The target is heat shock protein 70 from Protostomia, possibly a single domain of it.

Target sequence: MLSEAEKYKDEDKRQQERVSARNQLENYVFSVKQAVDAAGEKLSSNDKDTVLNVCNSTLKWIDNNSLADKEEFEDKLKEIQKVSSSVMAKLHSQGGPTSSNGHQGGPTVEEVD

Starting minibinder sequence: SPYLLRAVARIFRNMAPLADSEEELQEEARIYMGILRRGAASDDEDERREARRALREVRRARDRRVAELNQ

Structure prediction before any mutation:
């Protein structure tokens, strides 16, 4: 019946979107892990552990929820984006390998230049 | 390290196609490009070279997504 054929096509589209969203989340997570590994001493051990824990927890969640809806994968992506953005902001505020740049991170004279 | 700058650019390239609004995309791009610009001023020649390459990649990814969002 045409009605059932349309339902089948809709379910296929939702499946394709689910698979695509899962892959996007996975690729993003791996990219973040790669950056943390490359950051070396530019990130504290505490910051690295925080990010890696979120990354690994997210990969485990994906493995246990492979049939989640597209929206659930997108919500997870937004969660990890907040964590990676925090890391990127820390990398952005770090002026170099020395701690002398801590003064520019303070509230004293610094303004958005 | 040139490797870090390359990884930073890769994260943005993976994120940009998923951005739902130009405002969020531009704000993220500003942060990522800030990191890369500092690399372009690095004492390390390899970091400077990679940073300039990475800046082009981030800019292209941002502009492509902006065009898509404005369609």
């Amino acid at each position: 019946m045409l009605s059932e054929a349309e339902k089948y096509k809709d379910e296929d589209k939702r499946q394709q979107e689910r698979v695509s969203a899962r892959n996007q989340l996975e690729n993003y997570v791996f990219s973040v892990k790669q950056a943390v590994d490359a950051a070396g001493e530019k990130l504290s051990s505490n910051d690295k552990d925080t990010v890696l824990n979120v990354c690994n927890s997210t990969l485990k969640w994906i493995d246990n929820n492979s049939l989640a809806d597209k929206e659930e994968f997108e919500d997870k992506l937004k969660e990890i984006q907040k964590v990676s953005s925090s890391v990127m902001a820390k990398l952005h505020s770090q002026g170099g390998p020395t701690s002398s740049n801590g003064h520019q991170g303070g509230p004293t004279v610094e303004e958005v230049d | 390290s040139p490797y870090l700058l390359r990884a930073v650019a890769r994260i943005f390239r993976n994120m940009a196609p998923l951005a739902d609004s130009e405002e969020e995309l531009q704000e993220e791009a500003r942060i990522y490009m800030g990191i890369l610009r500092r690399g372009a001023a690095s004492d390390d020649e390899d970091e400077r070279r990679e940073a300039r390459r990475a800046l082009r990649e981030v800019r292209r990814a941002r502009d492509r997504r902006v065009a898509e969002l404005n369609q």

All structures and effects on binding described here are computed predictions, plausible estimates rather than measurements.

## Variant 1: L4V

L4, in the binder's first helix, rests against target A38 and A39, and L4V shortens it. Relative to the starting design, which is the current lead, the mutation makes the predicted interaction weaker. Valine keeps target A38 and meets P97 but gives up A39, while binder V8 loses target M88. The shorter side chain probably covers this patch less well, and L4 stays.

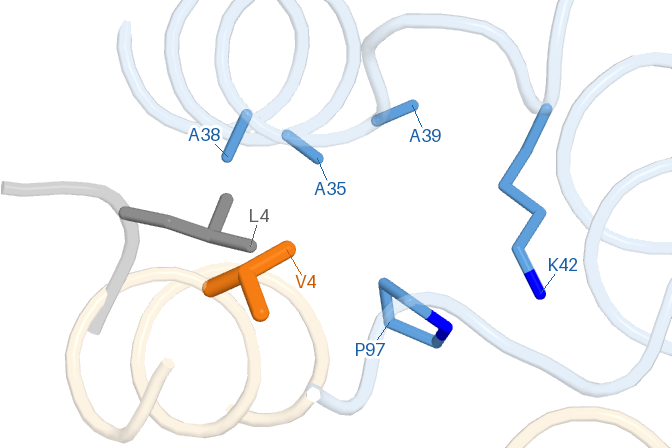
L4V near target A38, A39 and P97, with the old side chain in gray, the new one in orange and target residues in blue. Only one of the repeated predictions is pictured each time, with dashes for its possible hydrogen bonds; the description keeps to bonds found in a majority of the models.

## Variant 2: I11F

Binder I11, also in helix 1, nestles among target Y28, S31 and V32. I11F is expected to lower affinity sharply. The variant cannot be placed reliably on the target, so there are no new contacts to read. A reasonable inference is that the space fitting isoleucine cannot take a rigid aromatic ring. I11 is kept.

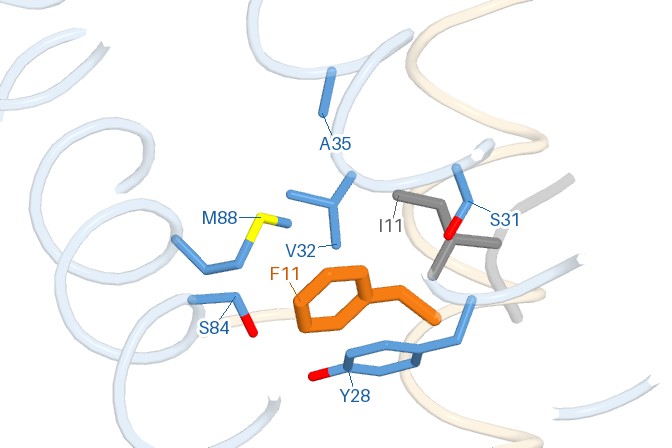
I11F among target Y28, S31, V32 and M88.

## Variant 3: I35L

In binder helix 2, I35 touches target M88, L91 and H92. I35L moves the side chain's branch point, and is likely on par with the current lead. Leucine retains target M88 and H92 and trades L91 for P97, suggesting that either aliphatic shape suits this surface. The lead keeps I35.

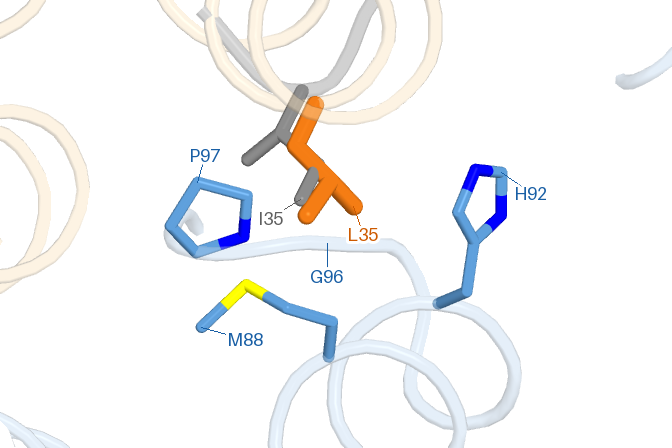
I35L beside target M88, H92 and P97, with the old binder laid onto the new pose.

## Variant 4: M15L

M15L puts a branched side chain in binder helix 1, where methionine lies against target Q81. This variant is predicted to bind about as strongly as the current lead. Leucine meets target Y28 instead, and binder D20 gains a salt bridge to target K78. The rearranged contacts apparently bring no net benefit, and the mutation is not adopted.

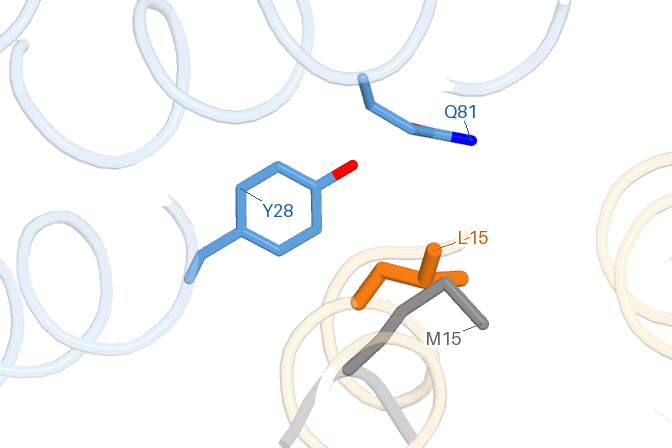
M15L with target Y28 and Q81.

## Variant 5: V8W

Binder V8, in helix 1, sits against target M88. With V8W, the modelled binder appears to hold the target far less tightly. No dependable bound arrangement emerges. Tryptophan is much larger than valine and probably cannot fit where the helix approaches the target so closely. V8 stays.

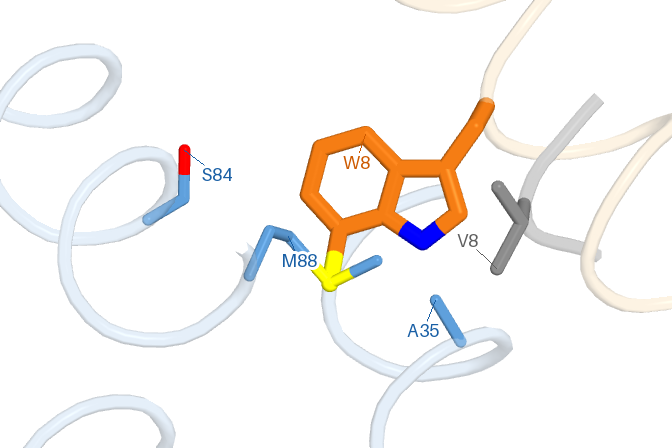
V8W near target A35, S84 and M88.

## Variant 6: Y3A

Y3, near the start of binder helix 1, only grazes target A38. Predicted binding under Y3A is improved, and this variant becomes the current lead. Alanine has the same glancing contact, so the contacts do not explain the gain. One possibility is that the large ring is awkward to accommodate here and offers little in return.

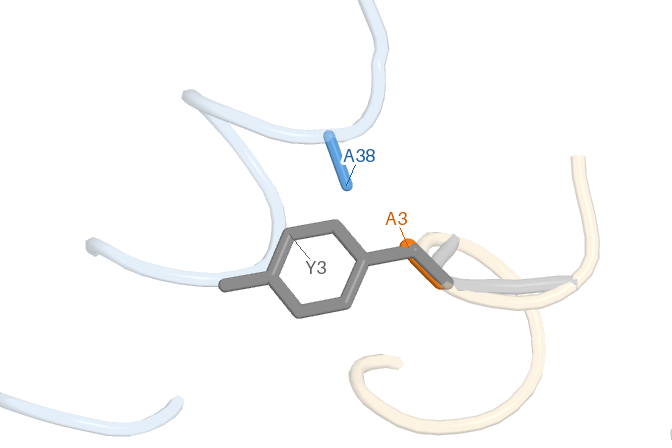
Y3A beside target A38, with the old binder laid onto the new pose.

## Variant 7: N14L

N14, in binder helix 1, touches target N27 and Y28 and hydrogen bonds to S31 and the backbone of N27. Relative to the current lead, N14L makes the predicted interaction much stronger, and it is carried forward with Y3A.

Leucine stays against target N27 and Y28 without the hydrogen bonds. Burying an amide costs its bonds to water, which bonds to the target may only just repay. A nonpolar side chain beside the tyrosine ring is plausibly the better bargain.

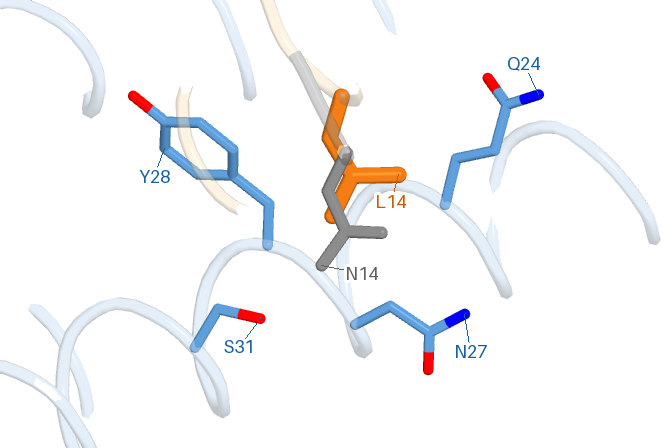
N14L with target Q24, N27, Y28 and S31.

## Variant 8: L18E

L18, late in binder helix 1, lies against target E74 and L77. L18E introduces a negative charge and is expected to lower affinity. Glutamate keeps target L77 and hydrogen bonds to Q24, but loses E74. Repulsion from that acidic residue and the loss of nonpolar surface probably outweigh the new bond. L18 remains.

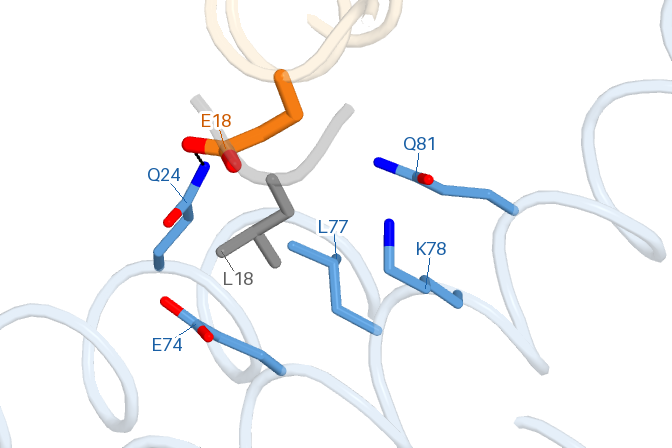
L18E near target Q24, E74, L77 and K78.

## Variant 9: A3G and A7G

In binder helix 1, A3 skims target A38, while A7 fits against target Q34 and A35. A3G with A7G likely gives a much poorer binder than the current lead. Position 3 still skims target A38, but position 7 keeps only a faint contact with A35. Glycine removes a methyl group and tends to destabilize helices, and both effects may matter. Neither mutation is tested alone, and both alanines stay.

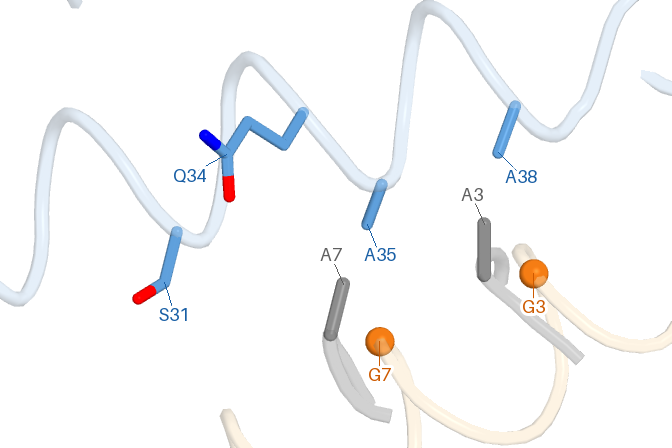
A3G and A7G opposite target S31, Q34, A35 and A38.

## Variant 10: L4I and G34T

Binder L4 now touches target A35, A38 and A39, while G34, in binder helix 2, scarcely reaches target H92. With L4I and G34T, this variant is predicted to bind far more weakly than the current lead. Isoleucine exchanges target A35 for L91, and threonine settles against H92. Both residues branch close to the backbone, which may crowd the interface or strain the helices. Their effects cannot be separated, and neither is kept.

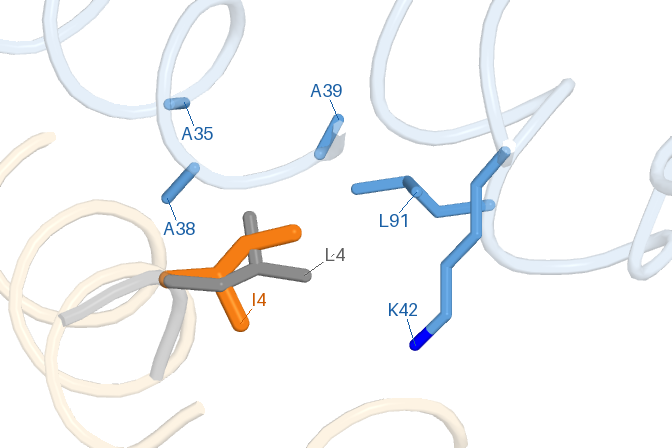
L4I with target A35, A38, A39 and L91.

## Variant 11: P2V

P2 opens binder helix 1 and has no consistent contact with the target. With P2V, the modelled binder appears to bind about as tightly as the current lead. Valine finds no lasting partner either, which probably explains the tolerance. The lead retains P2.

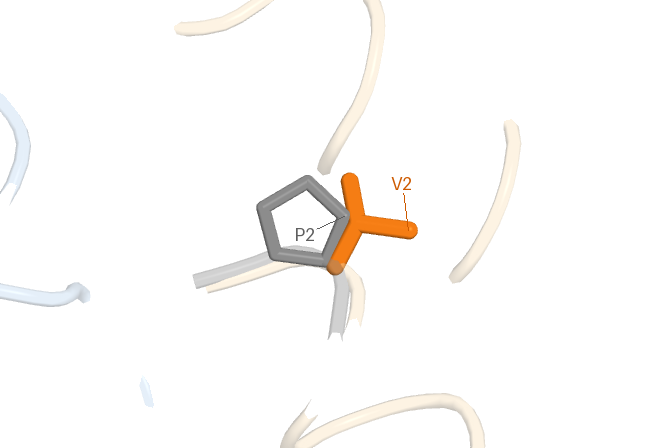
P2V, with no target residue close enough to be drawn.

## Variant 12: L4I and L14Q

This variant pairs L4I with L14Q in binder helix 1. L4 covers target A35, A38 and A39, and L14 meets target N27 and Y28. Predicted binding under the pair is impaired, so both leucines stay.

Isoleucine again loses target A35. Glutamine keeps target Y28 and hydrogen bonds to S31, but lets go of N27. This fits a preference for a nonpolar residue at binder position 14, although L4I could account for some or all of the loss.

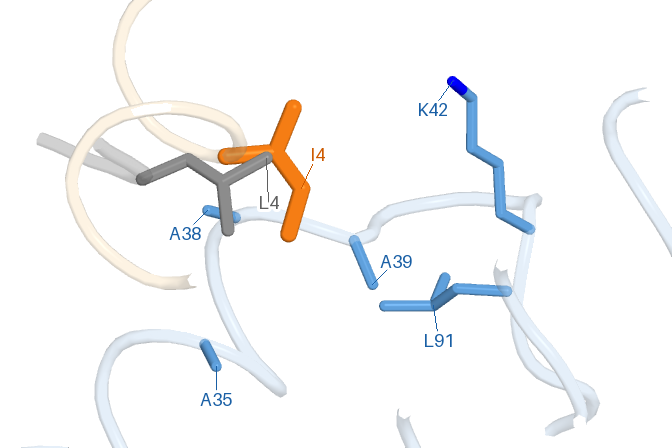
L4I near target A35, A38, A39 and K42.

## Variant 13: M15A and A51G

Binder M15 leans on target Q81, whereas A51, in binder helix 3, makes no lasting target contact. Relative to the current lead, M15A and A51G together make the predicted interaction stronger, and both are carried forward. The new A15 touches target Y28 as well as Q81. A small side chain may let helix 1 sit more comfortably than methionine or leucine does, but an indirect contribution from A51G cannot be excluded.

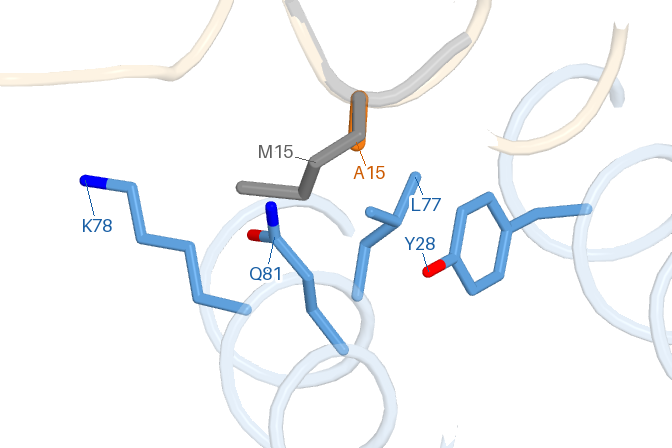
M15A among target Y28, L77, K78 and Q81.

## Variant 14: A3V

Binder A3 makes only marginal contact with target A38. A3V is expected to leave affinity essentially intact. Valine makes fuller contact with target A38 and also reaches Q34, so extra packing at this end of helix 1 seems to be worth little. The lead keeps A3.

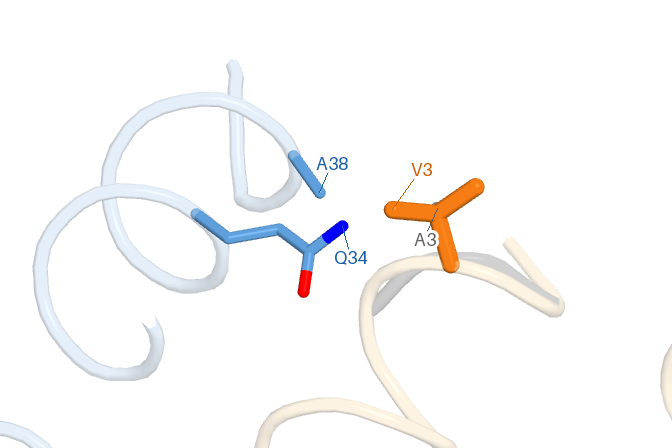
A3V beside target Q34 and A38.

## Variant 15: L4F

L4F puts an aromatic ring where binder L4 meets target A35, A38 and A39. The variant is likely on par with the current lead. Phenylalanine preserves those contacts and extends to target K42 and L91, while binder I11 loses target M88. Position 4 appears to have room for a ring, unlike position 11, but gains nothing overall from it. L4 stays.

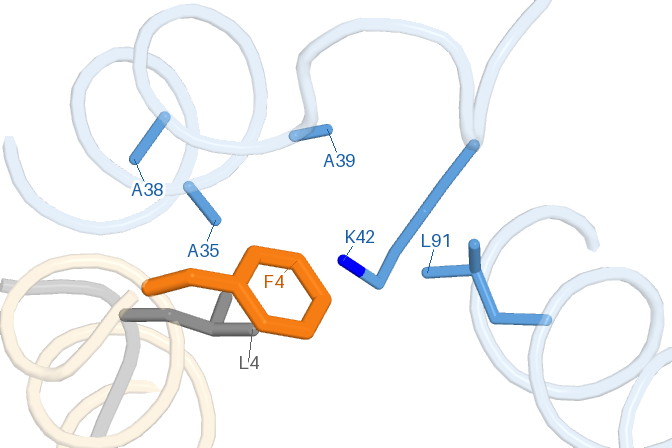
L4F with target A35, A38, A39, K42 and L91.

## Variant 16: S1T

S1, in the loop just before binder helix 1, brushes target A38. S1T adds a methyl group, and this variant is predicted to bind more weakly than the current lead. Threonine makes the same faint contact, leaving the loss unexplained by the interface contacts. S1 is retained.

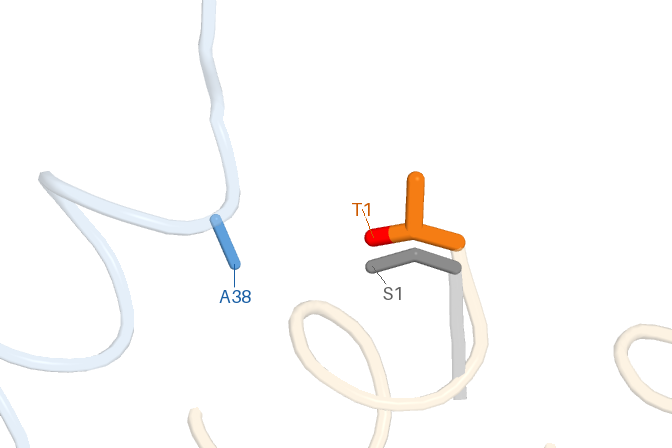
S1T near target A38.

## Variant 17: R38D

R38, in binder helix 2, hydrogen bonds to the backbone of target L91 and H92 and lies along H92 and G95. With the charge reversal R38D, the modelled binder appears to bind about as tightly as the current lead.

Aspartate makes only a hydrogen bond to target H92. Elsewhere, binder E24 gains a salt bridge to target K78, while binder V8 and I11 lose target M88. Gains and losses across the interface may cancel. The lead keeps R38.

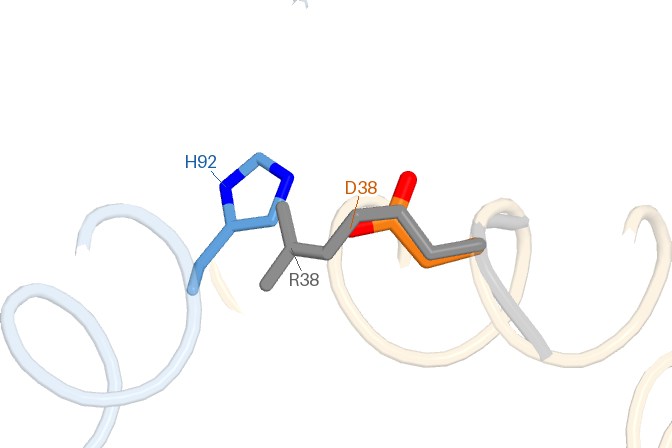
R38D beside target H92, with the old binder laid onto the new pose.

## Variant 18: A3P

A3P places proline where binder A3 lightly touches target A38. Predicted binding under this mutation is preserved. The contact remains slight, and proline is probably tolerated because residues in a helix's first turn need not donate a backbone hydrogen bond. A3 stays.

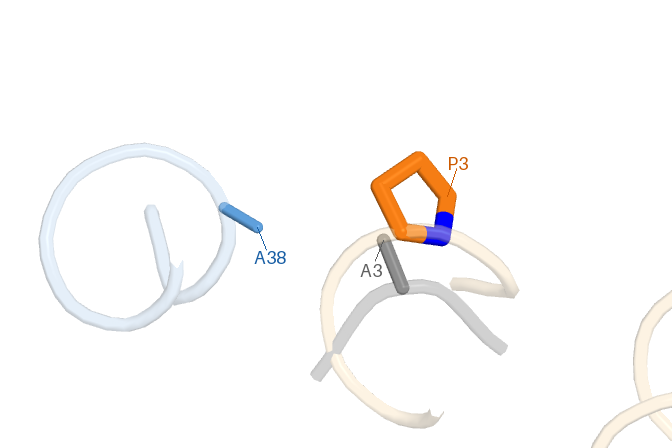
A3P near target A38.

## The best design and what the target favors

The best design overall is variant 13, which carries Y3A, N14L, M15A and A51G and is predicted to bind far better than the starting design.

Final sequence: SPALLRAVARIFRLAAPLADSEEELQEEARIYMGILRRGAASDDEDERREGRRALREVRRARDRRVAELNQ

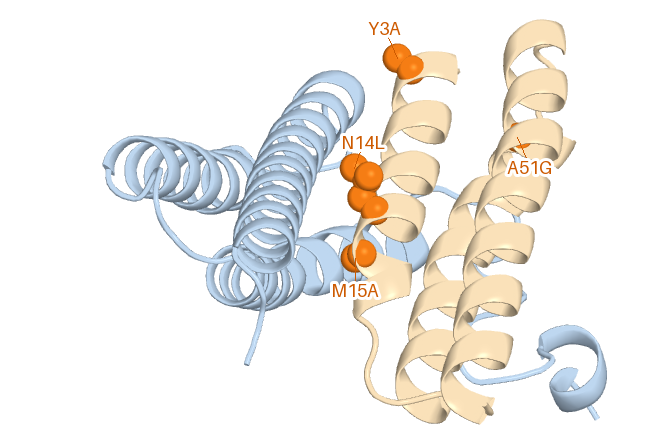
The whole final complex, with the target in pale blue, the binder in pale orange and the side chains that differ from the start as orange spheres.

The predictions favor a largely nonpolar face on binder helix 1, with each side chain sized to its site. The clearest gain comes from leucine at position 14, against target N27 and Y28. Position 4 suits leucine or phenylalanine over target A35, A38 and A39. Compact aliphatic residues suit position 8, against target M88, and position 11, against target Y28, S31, V32 and M88. Leucine is favored at 18, beside target E74 and L77. Alanine looks suitable at 7 and 15, though that evidence comes from paired mutations.

On binder helix 2, I31, Y32 and I35 cover target M88 and its neighbors, with leucine also acceptable at 35. Polar links run from binder R10 to target S31 and Q34, from binder D20 to target K78, and from binder E28 to target S85, but none is tested directly. Binder positions 2 and 38 tolerate the replacements tried, and position 3 accepts alanine, valine or proline.

The predictions disfavor large aromatic residues at binder positions 3, 8 and 11, valine at 4, glutamate at 18, threonine at 1, and glycines at 3 and 7 together. They also disfavor L4I paired with G34T or L14Q. At positions 14 and 18, they favor well-fitting nonpolar contact over a side chain that offers a hydrogen bond.